Engineer: The target is a bacterial alkyl sulfatase C-terminal domain-containing protein.

Target sequence: MTTSTTVRFLSDAYLTEFGQLAAQEQSPIPHVNVRLQFHATDTPEGPVDYHLLIEEGVVVEAGRGLLASPDLAITASYGDLVAFQAGGLHAATAFVTGQFAVTGDKAKLLELMVVLQSGQYHRLTAGLWARTTS

Starting binder sequence: ETKEERFKRTFKEFLKLLGLKNEKEPREMFRKHMRKKMKEKGENDEDKIRDYADKMFREFMREFKKNKYAEN

Analyst: Every structure and outcome here is a computed prediction, not a laboratory measurement.

Engineer: The first step is F64N. In binder helix 3, F64 rests against target A92. What happens?

Analyst: The variant ranks lower than the start, our baseline, and has no reliably predicted pose. Small, polar asparagine probably covers the alanine less well than a phenyl ring does.

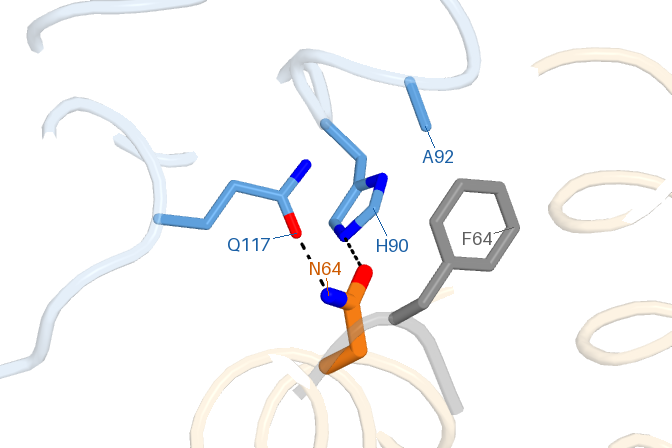
F64N near target H90, A92 and Q117, with the old side chain gray, the new one orange and target residues blue. Each close-up shows one of several predicted models, with close polar atoms joined by dashes; the text goes by what most predictions agree on, which may be fewer bonds.

Engineer: What about Y52V? This helix 3 tyrosine lies against target P30 and H31 and hydrogen-bonds to the P30 backbone.

Analyst: Computed binding goes down, and the binder's placement is uncertain. Valine has neither the reach nor the hydroxyl for that bond, which may explain the loss.

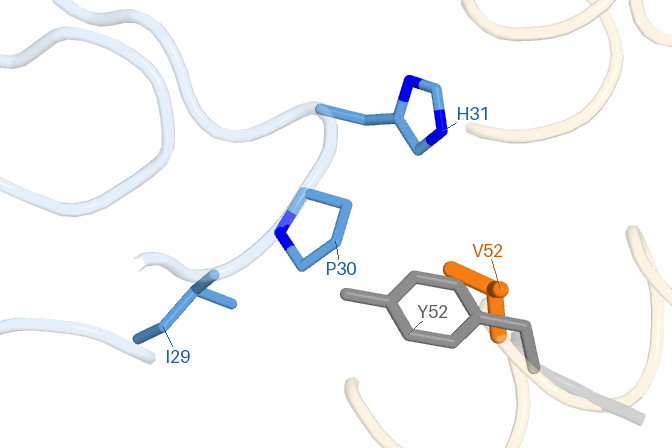
Y52V beside target I29, P30 and H31.

Engineer: In helix 1, F14 sits among target V96, L109 and M113. How does F14M fare?

Analyst: It is inferior by the score, with no dependable pose. Methionine is also hydrophobic, but a flexible chain may fill this patch less well than a broad ring.

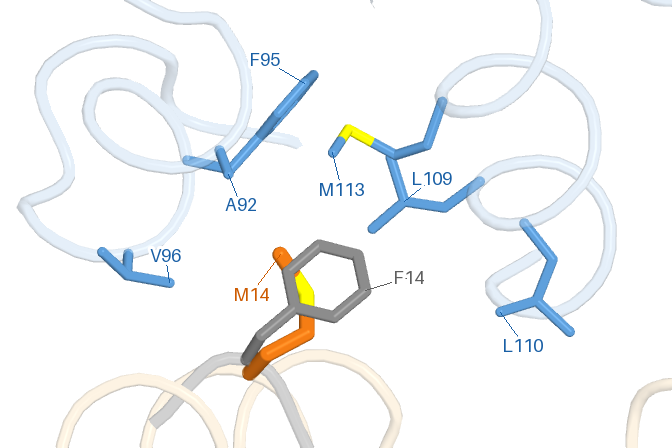
F14M with target residues including V96, L109 and M113.

Engineer: On the same helix, L18 leans on target K106. What does L18Y do?

Analyst: The modelled interaction gets weaker. The new contacts are unclear, but tyrosine may be too bulky where leucine meets the lysine.

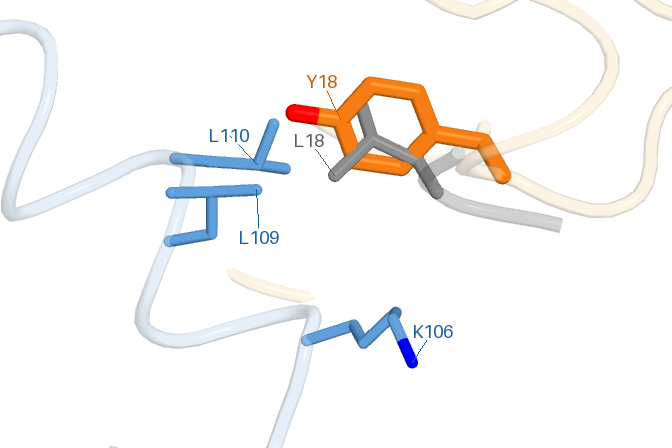
L18Y near target K106, L109 and L110.

Engineer: And K41L+F64Y? K41, in binder helix 2, touches target H31, while F64 meets target A92.

Analyst: The pair ranks lower and cannot be placed with confidence. Losing a charge or adding a hydroxyl at a nonpolar contact could each matter, and their effects cannot be separated.

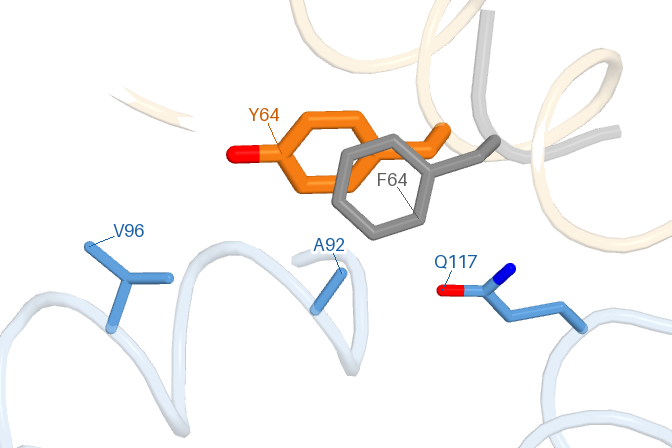
F64Y near target A92, V96 and Q117.

Engineer: L18D puts an acid where the binder's leucine touches target K106. What is the result?

Analyst: It is predicted to be damaging, and no trustworthy pose supports a salt bridge. With tyrosine also ranking lower, this position seems to prefer a medium-sized nonpolar side chain, perhaps against the lysine's hydrocarbon stem.

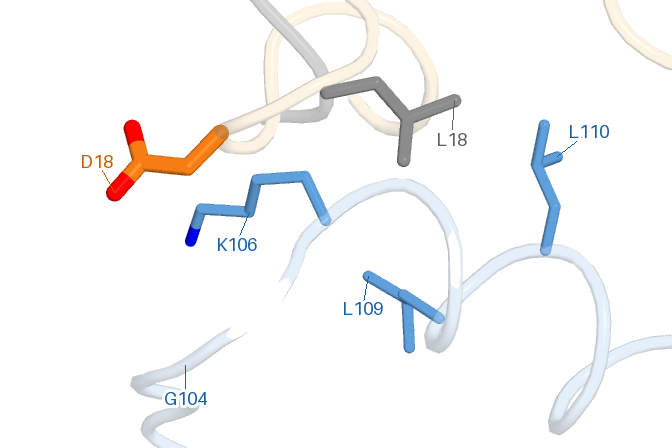
L18D laid onto the baseline pose, near target G104, K106, L109 and L110.

Engineer: In helix 2, K37 contacts target H31 and sits near the like charge of target K108. How does K37Y compare?

Analyst: Computed binding goes down, leaving the geometry unresolved. The mutation removes the positive charge, but the large ring may fit poorly enough to outweigh that relief.

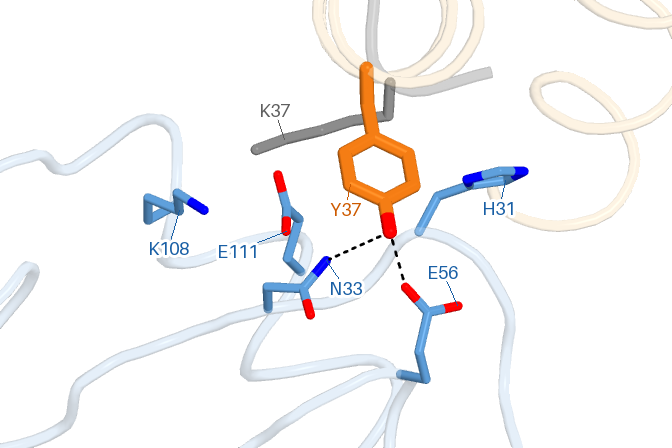
K37Y with target residues including H31, K108 and E111.

Engineer: In helix 3, N67 hydrogen-bonds through its backbone to target H90. What about N67K?

Analyst: It ranks lower, without a settled pose. Lysine has the same backbone groups, so that bond does not readily explain the result.

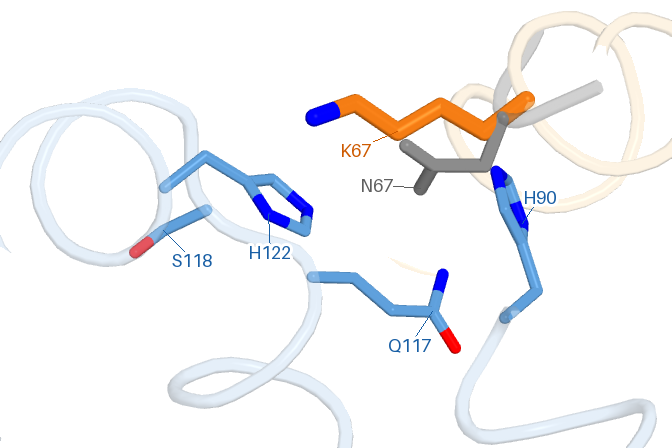
N67K near target H90, Q117, S118 and H122.

Engineer: Next is L17Y+F30K. L17 in helix 1 contacts target F95, V102 and L109, and F30 in helix 2 contacts target L110.

Analyst: The modelled interaction gets weaker, and the new arrangement is uncertain. Tyrosine might crowd its neighbors, or lysine might bring charge onto a nonpolar surface. Either or both could be responsible.

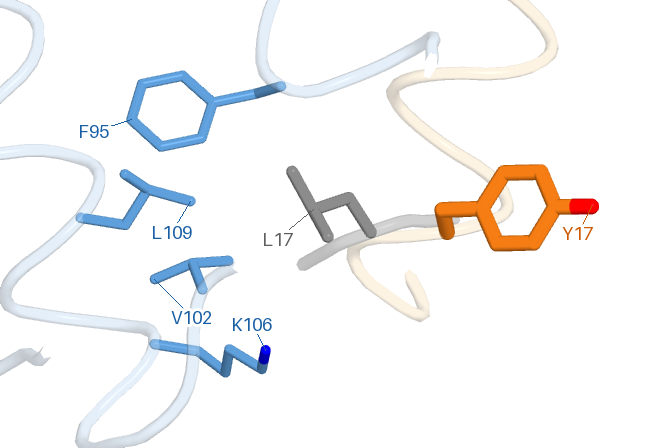
L17Y laid onto the baseline pose, near target F95, V102, K106 and L109.

Engineer: What does F30A do alone, removing the ring that meets target L110?

Analyst: It is inferior by the score, so the start remains the baseline. No reliable pose emerges, but alanine is probably too short to cover that leucine.

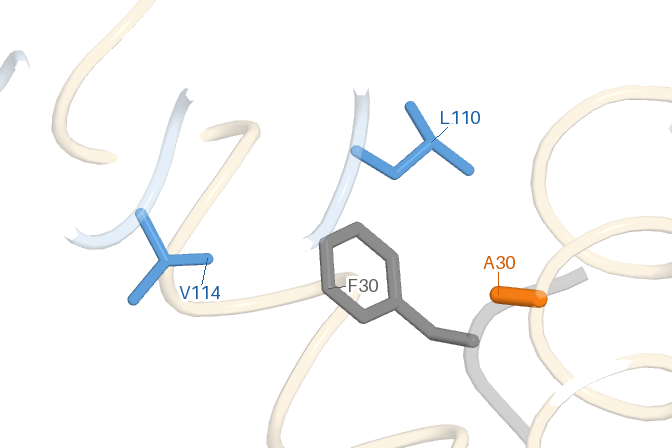
F30A beside target L110 and V114.

Engineer: K37V changes the binder lysine next to target H31 and K108. How does it fare?

Analyst: It ranks far higher and becomes the baseline. V37 keeps the contact with target H31, and the backbone of binder F60 gains a hydrogen bond to target Q117. Relief of charge repulsion likely helps, but tyrosine removes the charge too, so valine's compact size seems to matter as well.

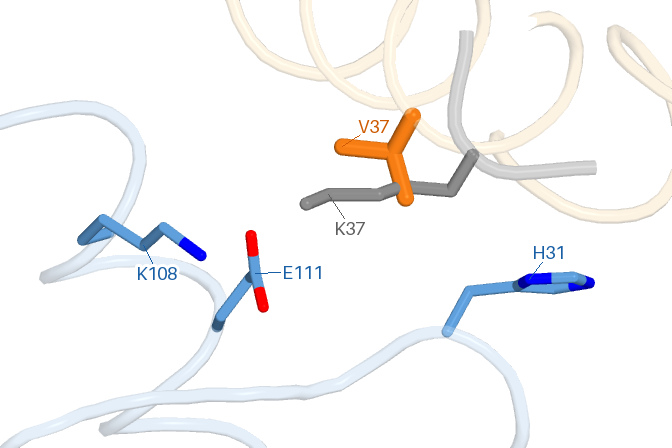
K37V near target H31, K108 and E111.

Engineer: On that baseline, binder K41 forms a salt bridge with target E56, and Y52 still engages target P30 and H31. What about K41T+Y52I?

Analyst: Computed binding goes down sharply, with no dependable placement. Threonine cannot form the salt bridge, and isoleucine lacks the hydroxyl that bonds to the target backbone. The result agrees with Y52V, though either mutation could contribute.

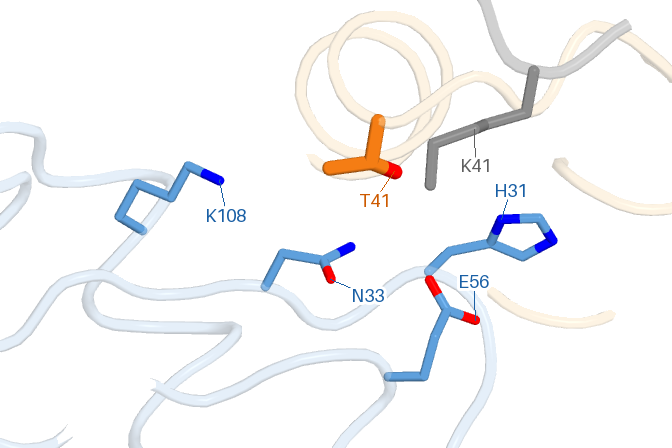
K41T laid onto the baseline pose, near target H31, N33, E56 and K108.

Engineer: E63D+K68I changes helix 3, where E63 touches target Q117 and K68 has no consistent partner. What follows?

Analyst: The modelled interaction gets much stronger, and both mutations join K37V in the baseline. D63 still meets target Q117, while I68 only grazes target A92 and T93. Binder F64 gains contact with target Q117, and binder E71 hydrogen-bonds to target T93. Binder F14 and M56 lose contact with target L110 and I29, respectively. The helix end may settle more favorably, but neither mutation can take the credit alone.

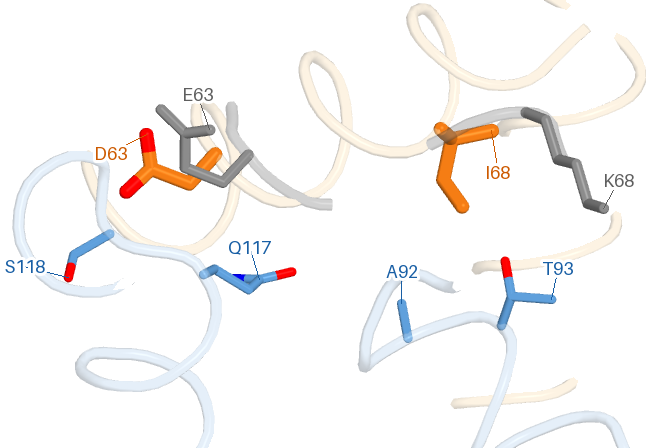
E63D+K68I near target A92, T93, Q117 and S118.

Engineer: How about L17S+E71K? L17 meets target F95, V102 and L109. E71, in the binder's terminal loop, lies against target H90 and T93, hydrogen-bonding to the latter.

Analyst: The pair is predicted to be very damaging. S17 only brushes target K106, and K71 has no lasting contact, although binder F14 and F60 pick up target L110 and V114, respectively. Lost hydrophobic packing, the lost hydrogen bond or both are plausible causes.

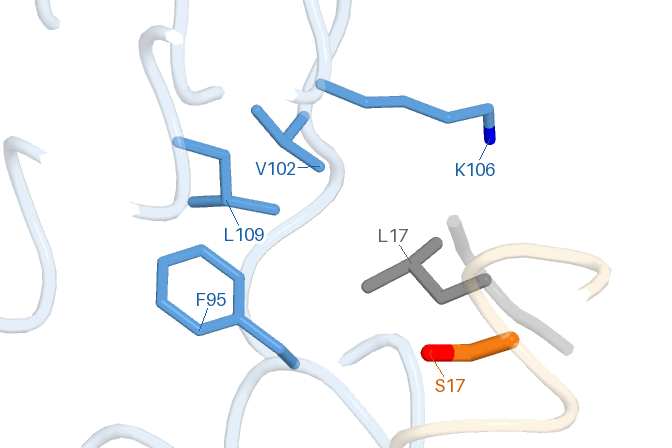
L17S near target F95, V102, K106 and L109.

Engineer: And K41R+E71R? This replaces the lysine bridging to target E56 and the glutamate at target H90 and T93.

Analyst: It is predicted to be tolerated, ranking about level, and the baseline stays. R41 lightly touches target H31 and N33, while R71 finds no steady partner. Unless the effects offset each other, the original contacts seem dispensable. That points toward L17S in the previous step, without isolating it.

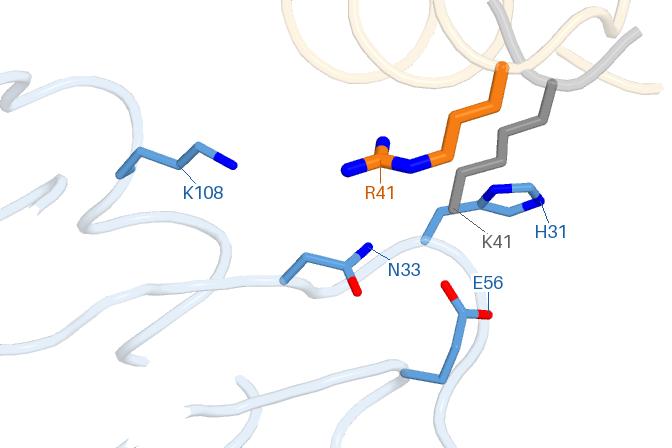
K41R near target H31, N33, E56 and K108.

Engineer: What does L17W+N67Y do? L17 sits against target F95, V102 and L109, and N67 against target H90.

Analyst: It ranks far lower. Yet W17 keeps the leucine's partners, adds target V96 and K106, and hydrogen-bonds to the target's F95 backbone and, through its own backbone, to K106. Y67 shifts to target Q117 and H122, and binder E71 gains a hydrogen bond to the target's H90 backbone. These contacts do not explain the drop, though strain from the larger rings is possible.

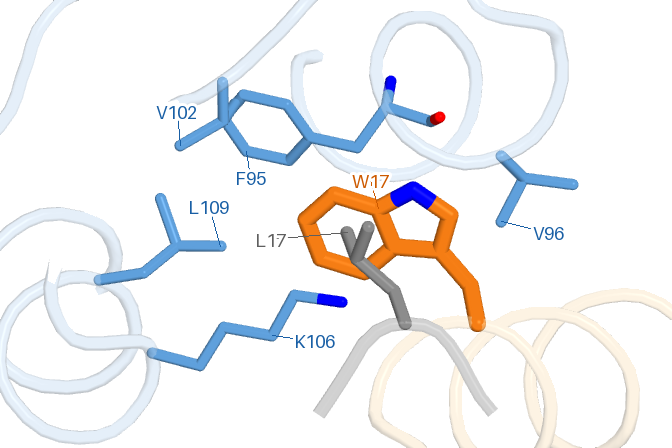
L17W among target F95, V96, V102, K106 and L109.

Engineer: In binder helix 2, P26 makes no consistent target contact. What about P26L?

Analyst: It is predicted to be advantageous and enters the baseline. L26 reaches target L110, while binder L17 loses contact with target V102. Leucine probably extends the hydrophobic cover, and replacing proline may also steady the helix.

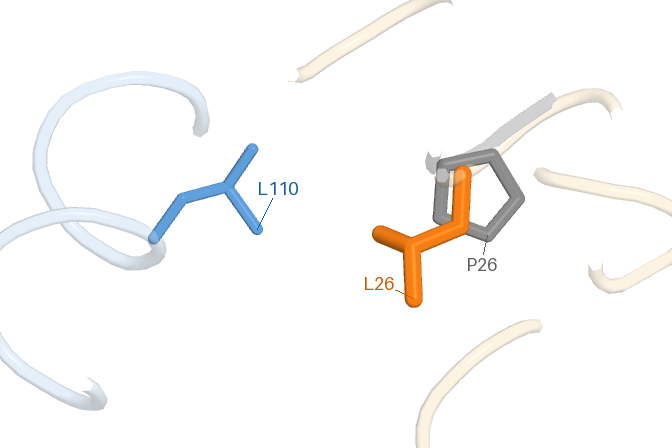
P26L beside target L110.

Engineer: Which design ranks highest overall?

Analyst: The one carrying P26L+K37V+E63D+K68I. It ranks far higher than the start, and its interface is predicted with confidence.

Its sequence is: ETKEERFKRTFKEFLKLLGLKNEKELREMFRKHMRKVMKEKGENDEDKIRDYADKMFREFMRDFKKNIYAEN

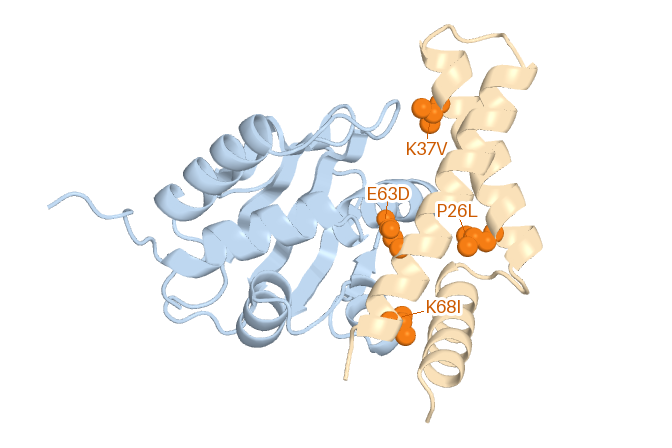
The whole final complex, with the target pale blue, the binder pale orange and side chains that differ from the start as orange spheres.

Engineer: What does this target want from a binder?

Analyst: The predictions favor a hydrophobic face spread over three helices. In helix 1, that means aromatic F14 against target V96 and M113, with leucines at 17 and 18 against target F95 and K106. In helix 2, L26 and F30 cover target L110, and compact, uncharged V37 meets target H31. In helix 3, Y52 offers a ring and hydroxyl to the target's P30 and H31 loop, and F64 lies against target A92, M113 and Q117. Nearby, the predictions favor keeping binder N67 and taking D63 and I68 as a pair, while positions 41 and 71 tolerate arginine together.

They disfavor a positive charge or bulky ring at binder position 37, tyrosine or aspartate at 18, and removal of the rings at 14, 30, 52 and 64. Every tested replacement of L17 also ranks lower, though always alongside another mutation. Side chains that suit the local size and chemistry appear to matter more than added contacts alone.